Mutations in a nanobody designed against phosphoglycerate mutase

The target was the 2,3-diphosphoglycerate-dependent phosphoglycerate mutase from Planctomycetota.

Target sequence: MAKLILVASGETDWRAQERFAGDVDLALNETGRRQALTAAQAIAPLMPQVIRCGPEQATHQSAALIAHELALKFRAAPELREVDLGVWEGLTLDEFNKRFNRVAKQWRQDASSVEPPDGESIPAAEARLLAGLRKVLKRHKSETITLVLGPMALSILRCRLVEGNYDNFWEHFEAAPSHYVMDPAPAL

Starting nanobody, numbered sequentially along the chain: QVQLVESGGGLVRPGGSLRLSCAASGSSISAYRMGWYRQAPGKQRELVARITRGGYPKYADSVKGRFTISRDNAKNAVYLQMNSLKPEDTAVYYCNANRVWTSGAEYWGQGTQVTVSS

Modelled complex:
Amino acid sequence: MAKLILVASGETDWRAQERFAGDVDLALNETGRRQALTAAQAIAPLMPQVIRCGPEQATHQSAALIAHELALKFRAAPELREVDLGVWEGLTLDEFNKRFNRVAKQWRQDASSVEPPDGESIPAAEARLLAGLRKVLKRHKSETITLVLGPMALSILRCRLVEGNYDNFWEHFEAAPSHYVMDPAPAL
Amino acid sequence: QVQLVESGGGLVRPGGSLRLSCAASGSSISAYRMGWYRQAPGKQRELVARITRGGYPKYADSVKGRFTISRDNAKNAVYLQMNSLKPEDTAVYYCNANRVWTSGAEYWGQGTQVTVSS
């Protein structure tokens, strides 16, 4: 049976500023690079064999650092990209709460209830992420697989694969561990 | 669950300085927005300063240029350097840890008294 390791992408300056990034291409900051190397060290004893990642810059850079540390190759998959936050990309949480008070309250209460203009809803992103994960699991049926994901994508998969609901989406988004292990990998 | 304990308050003359410390225990503050609030007698609690998990501060207009918030995640602590203190800064100062989106993830200390008087 395959094993699945979910790894959070490293910090960017926008993440440090509490600014919505979505799938915008942003480089890792110095803290983000250290986070990626620490994650590689933490998962090395699990002997991962495959690394796949979202294509956006911070996530791709995180996967590259992890792959280099573990002497593995990695490959991006378009389906694994971060949630597209559309016109809200670049806003700080404070600016968002101030300018979009009712929407922010609604989204906090139910992560699945809001679609960013020109972006994707959490359920739409979930469907895309699951399609990508199914392809990876079909190709790697008995290997230890690492997925490197942006913070919202990671929260979606934890909510979907472990809990079956979005009640903890924001907690998983705000307080993600360096990695999360599923052994065996989920049946999809 | 985070427990917060403030220290460093006291009595100081106008123009003086104090440094408040907030020691956190129970969990790492690394995933939290941290802040200092104050409450004077008969007044509502007000934001003094807050700092994002990545170290980006924001200040109330009344303290800009005089107060500096900082955090040290390795020591699990937050600080407020207060310079050029005025009588209107007299209040109980509270440390706050908050995750903006996660329900029920807000914690407060018991407070430390700062008194600025001749």

Every structure and binding outcome described here was predicted by computation, and none was measured.

1. The first candidate combined V100I and T102P in the nanobody's CDR3, and the modelled interface deteriorated sharply. In the starting design, Val100 lay against target Leu93 and made backbone hydrogen bonds to Arg108 and Glu174, while binder Thr102 was hydrogen-bonded to target Trp170, Glu171 and Glu174. The mutant could not be placed reliably. Proline has neither a hydroxyl nor a backbone NH, which may have undone the bonding at 102, although the larger isoleucine could also have contributed.

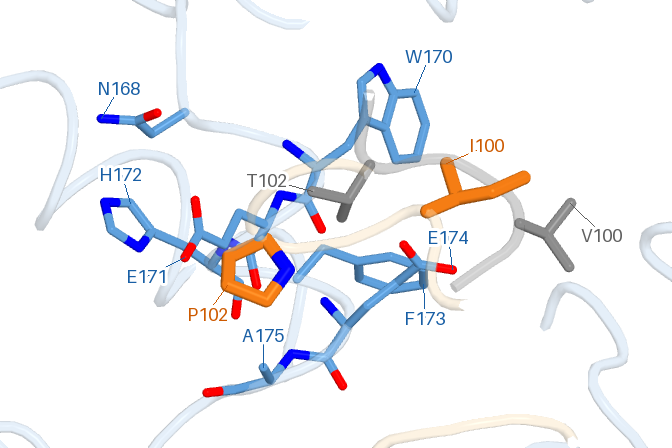
V100I and T102P laid onto the earlier pose near target Trp170, Glu171 and Glu174, with old side chains in gray, new ones in orange and target residues in blue. Here and below, any dashes link polar atoms that lie close in one sampled model; the text follows the consensus of the predictions, so the two can differ.

2. R33E in CDR1, together with T102Q, was predicted to be very harmful. Binder Arg33 had formed salt bridges with target Glu18 and Asp94, so a glutamate would probably be repelled there, and glutamine may have been too long to reproduce the threonine's hydrogen bonds. No dependable complex emerged in which to check either explanation.

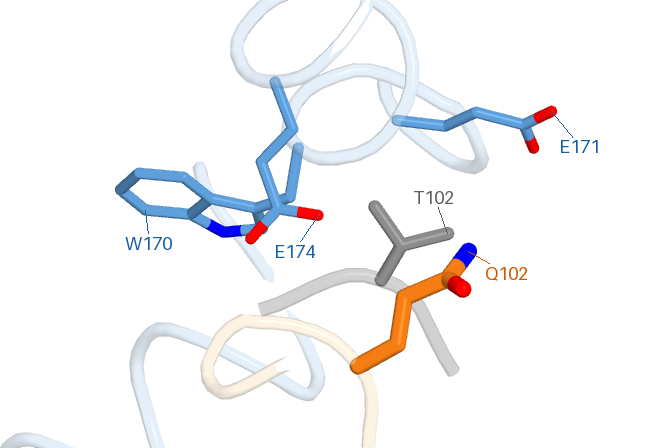
T102Q beside target Trp170, Glu171 and Glu174.

3. With R53K and Y56N, both in CDR2, the modelled interaction became far weaker. Binder Arg53 had donated a hydrogen bond to the backbone of target Glu174, and binder Tyr56 had rested on target Ala16 and Gln17. The new binding geometry was uncertain. Lysine retained a positive charge where the arginine had approached target Arg15, while asparagine offered much less packing surface than a ring.

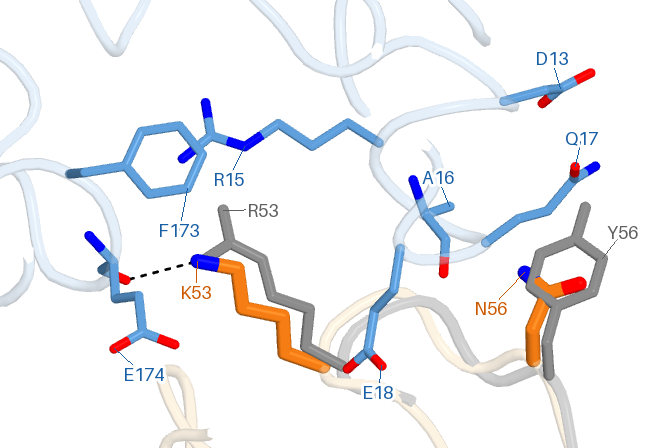
R53K and Y56N with target Arg15, Ala16, Gln17 and Glu174.

4. Pairing V100G with T102F was expected to hurt badly, and left the nanobody without a convincing position on the target. Glycine removed the side chain that had met target Leu93, and phenylalanine put a large nonpolar ring where a hydroxyl had bonded to target Glu174. Either might have unsettled CDR3.

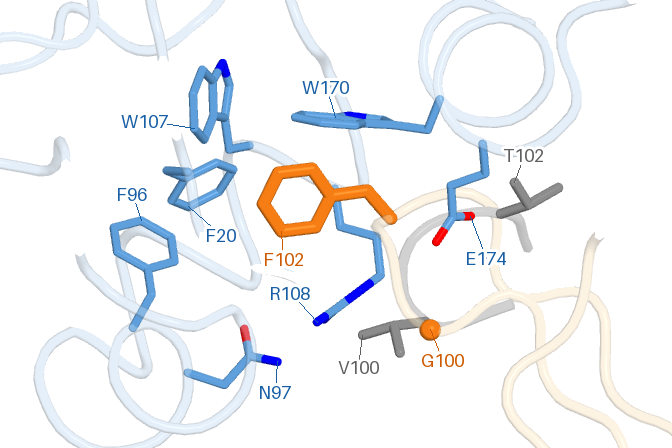
V100G and T102F superimposed on the earlier pose, among target Phe20, Trp107, Arg108, Trp170 and Glu174.

5. The modelled interface also deteriorated severely under R53K and T102E, for which no trustworthy arrangement was found. Binder Thr102 had sat against target Glu171 and Glu174, making repulsion of an added carboxylate plausible. Since R53K was never tested alone, its share remained unknown.

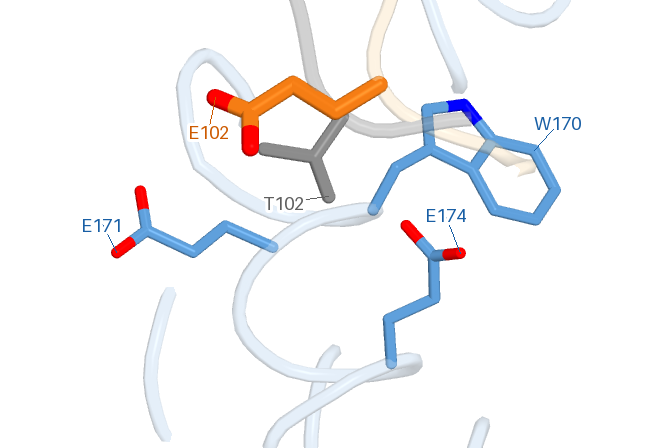
T102E next to target Trp170, Glu171 and Glu174.

6. Y56V alone was predicted to be harmless but no real gain, so the starting design remained the current lead. Valine covered target Ala16 and Gln17 as tyrosine had, suggesting that this helical patch did not require an aromatic partner. Some contacts lapsed elsewhere, including a backbone hydrogen bond between binder Gly54 and target Ala16.

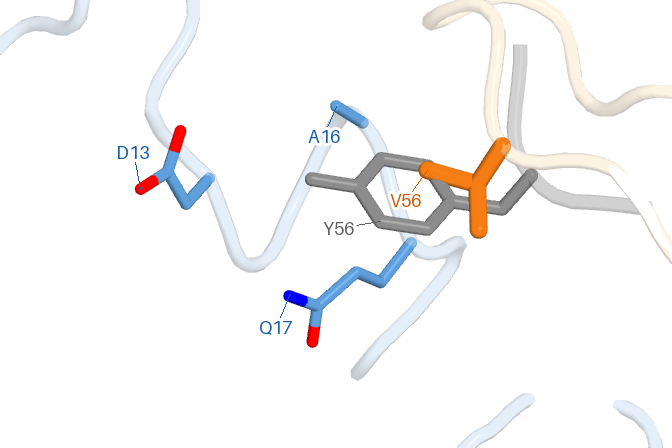
Y56V alongside target Asp13, Ala16 and Gln17.

7. R53S made the modelled interaction stronger, and this candidate became the current lead. Serine gave up the arginine's hydrogen bond to target Glu174 and only grazed Glu18, but it removed a positive charge from the vicinity of target Arg15. Elsewhere, binder Arg99 gained a salt bridge to target Glu174, and binder Trp101 gained packing against target Glu18 and a backbone hydrogen bond to Arg108. Relief of repulsion, with this adjustment of CDR3, may have outweighed the losses, which included the tryptophan's contact with target Phe96.

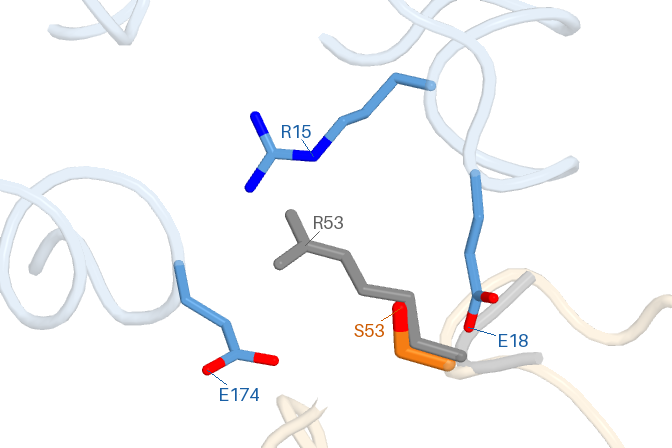
R53S with target Arg15, Glu18 and Glu174.

8. Adding R33N and Y56F to the current lead was expected to hurt greatly, and the binding mode could no longer be established. Neutral asparagine could not replace the salt bridges from binder Arg33 to target Glu18 and Asp94. That seemed the likelier cause, because phenylalanine kept the ring at a position that had tolerated even valine, but the mutations were not separated.

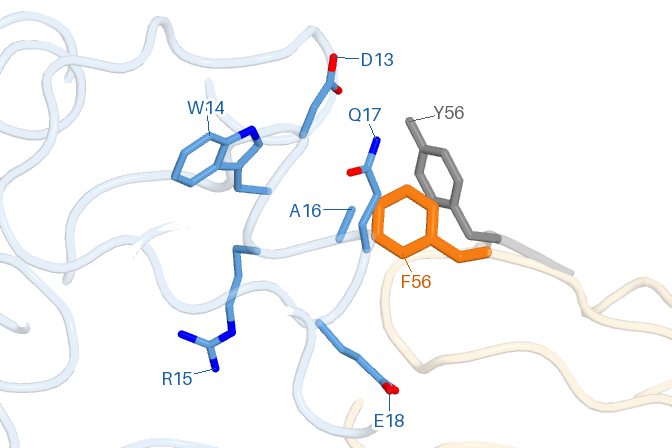
Y56F laid onto the earlier pose near target Asp13, Ala16 and Gln17.

9. The modelled interaction weakened with R50M in CDR2 and R99T in CDR3. Binder Arg50 had formed a salt bridge with target Asp94, and binder Arg99 had paired with target Glu171 and Glu174. Methionine merely brushed target Glu18, and threonine scarcely reached Glu174. A new hydrogen bond from binder Thr102 to target Glu174 apparently did not make up for the charge lost opposite this acidic surface.

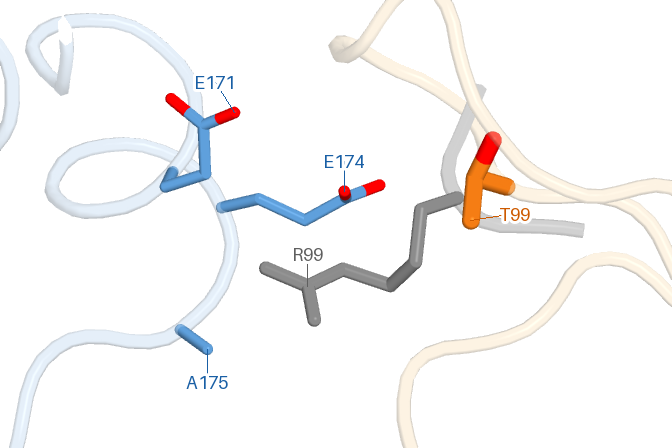
R99T near target Glu171, Glu174 and Ala175.

10. On its own, T102I was predicted to be harmful. Isoleucine lay against target Trp170 and Glu171 just as threonine had, but the neighbouring binder Trp101 lost its backbone hydrogen bond to target Arg108. Exchanging a hydroxyl for a larger nonpolar group may have nudged the loop out of its preferred position.

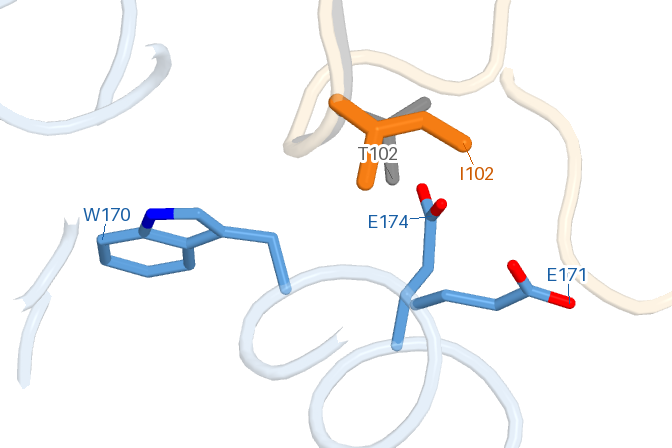
T102I beside target Trp170, Glu171 and Glu174.

11. The modelled interface improved with S103G in CDR3, which was carried forward. Both serine and glycine made only glancing contact with target Arg108, but the adjacent binder Thr102 gained a backbone hydrogen bond to target Glu174. Glycine's small size and wider range of backbone angles perhaps allowed the loop to settle more closely.

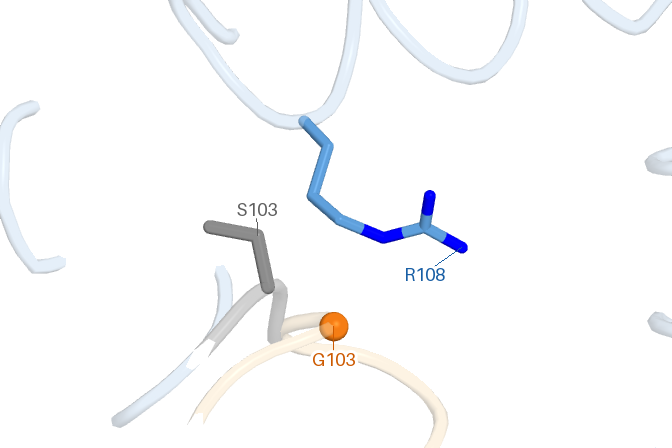
S103G next to target Arg108.

12. Y56G was expected to hurt substantially. In the current lead, binder Tyr56 leaned on target Gln17, whereas the glycine mutant had no well-defined placement. Given that valine had been tolerated in the starting design, this position probably needed some side-chain bulk, either to cover the target helix or to restrain CDR2.

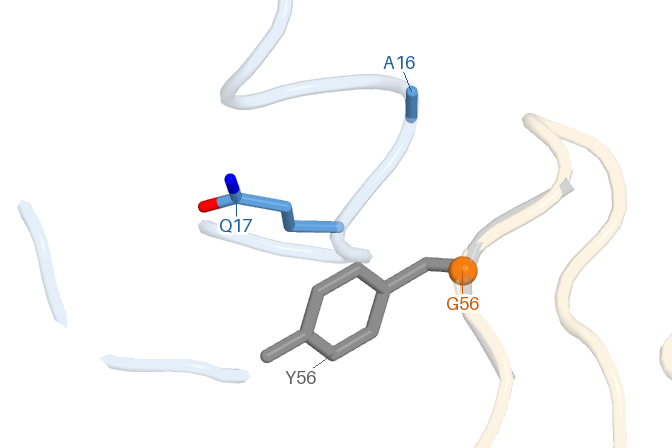
Y56G superimposed on the earlier pose, by target Ala16 and Gln17.

13. Together, R99K and T102L made the modelled interaction much weaker. Lysine still touched target Glu174 but lacked the arginine's salt bridges to Glu171 and Glu174, despite keeping its charge. Leucine retained contact with target Trp170 while losing the packing against Glu171 and the backbone hydrogen bond to Glu174. As with T102I, binder Trp101 lost its bond to target Arg108, consistent with a cost of bulk at 102, although the lysine may also have mattered.

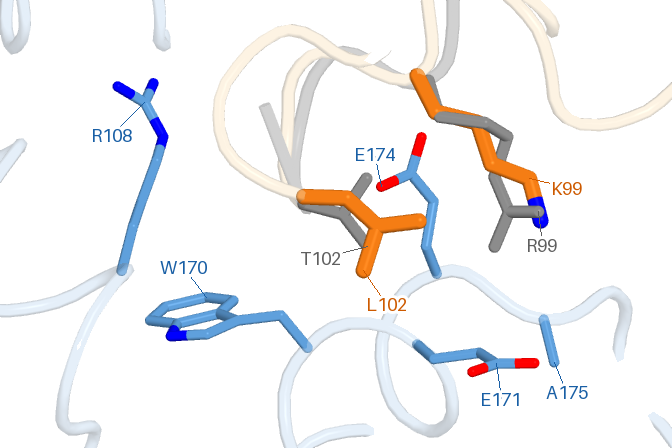
R99K and T102L among target Arg108, Trp170, Glu171 and Glu174.

14. The CDR3 pair T102S and E106D was predicted to be helpful, and both entered the current lead. Serine preserved the threonine's packing against target Trp170 and Glu171 and its backbone bond to Glu174, and added a side-chain hydrogen bond to that glutamate, which lost its salt bridge with binder Arg99. Neither acid at binder position 106 made a persistent target contact. The contacts thus pointed towards serine, but an indirect effect of E106D could not be excluded.

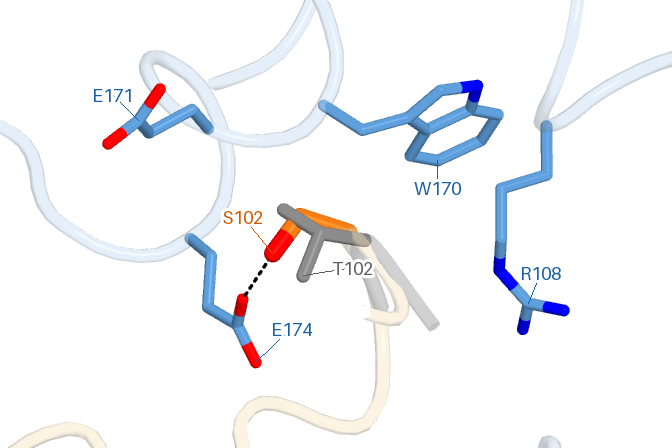
T102S with target Arg108, Trp170, Glu171 and Glu174.

15. G103D caused a marked deterioration of the modelled interface. Aspartate pressed against target Arg108, which glycine had hardly reached, but formed no salt bridge. The contacts did not explain the outcome; one possibility was that the loop depended on glycine's compactness or flexibility.

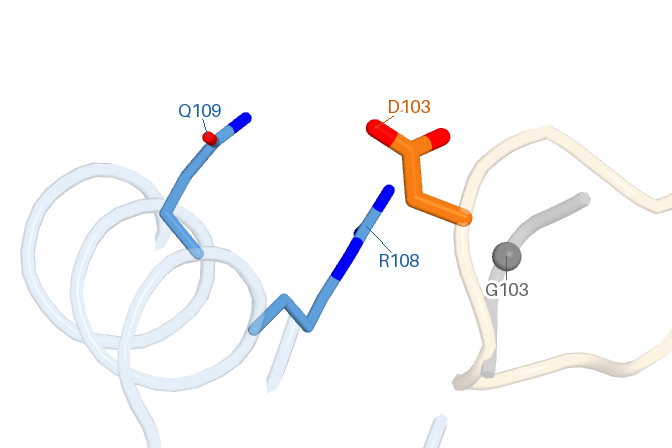
G103D near target Arg108 and Gln109.

16. K58D in CDR2, combined with V100P in CDR3, was expected to help, and both were retained. Binder position 58 had no lasting target contact before or after. Proline kept the valine's contact with target Leu93 and its backbone hydrogen bond to Arg108 but, lacking an NH, lost the one to Glu174. The contacts alone did not account for the gain, which might have come from a stiffer loop, the altered charge or both.

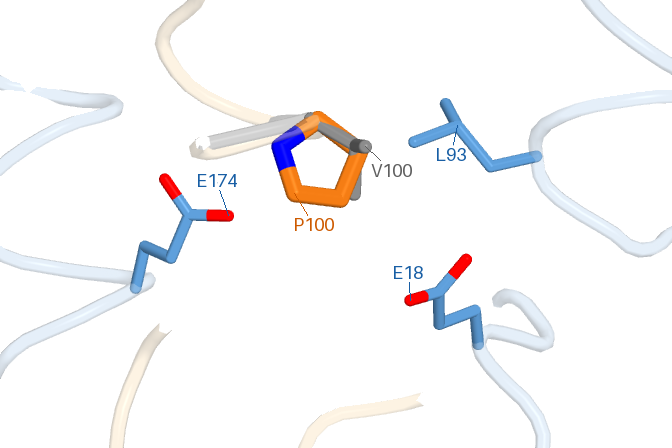
V100P beside target Glu18, Leu93 and Glu174.

The best design overall was this last candidate, carrying R53S, K58D, V100P, T102S, S103G and E106D. Its interface was predicted with confidence, and its modelled interaction was far stronger than that of the starting nanobody.

Final sequence: QVQLVESGGGLVRPGGSLRLSCAASGSSISAYRMGWYRQAPGKQRELVARITSGGYPDYADSVKGRFTISRDNAKNAVYLQMNSLKPEDTAVYYCNANRPWSGGADYWGQGTQVTVSS

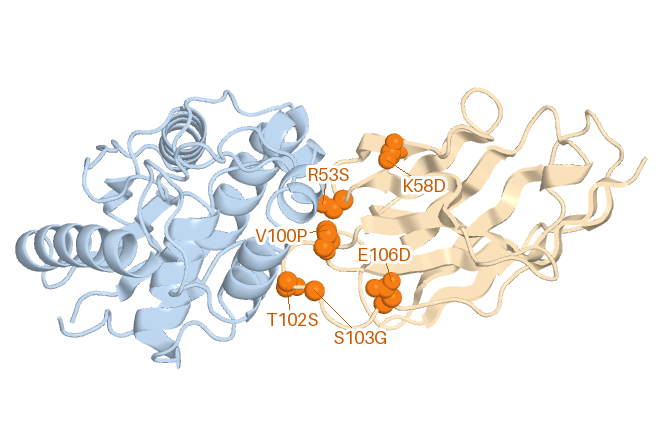
The whole final complex, with the target in pale blue, the binder in pale orange and side chains that differ from the start as orange spheres.

The predictions favored a binder that met this target's acidic residues with arginine: Arg33 opposite target Glu18 and Asp94, Arg50 opposite target Asp94, and Arg99 against target Glu174. Every candidate that replaced one of them fared worse, although each also carried another mutation. At binder position 53, near target Arg15, neutral serine was preferred to arginine. Position 56 needed a side chain able to cover target Ala16 and Gln17, for which tyrosine or valine served.

In CDR3, the models placed Trp101, which was never mutated, against target Glu18, Phe20, Leu93, Trp170, Phe173 and Glu174. They favored compact neighbours for this large aromatic residue: proline at 100 against target Leu93, serine at 102 bonding to target Glu174, and glycine at 103. The proline was tested only alongside K58D, and the serine only alongside E106D. The predictions argued against glycine at binder position 56, aspartate at 103 and isoleucine at 102 and, on the evidence of paired mutations, against other bulky residues, glutamate or proline at 102.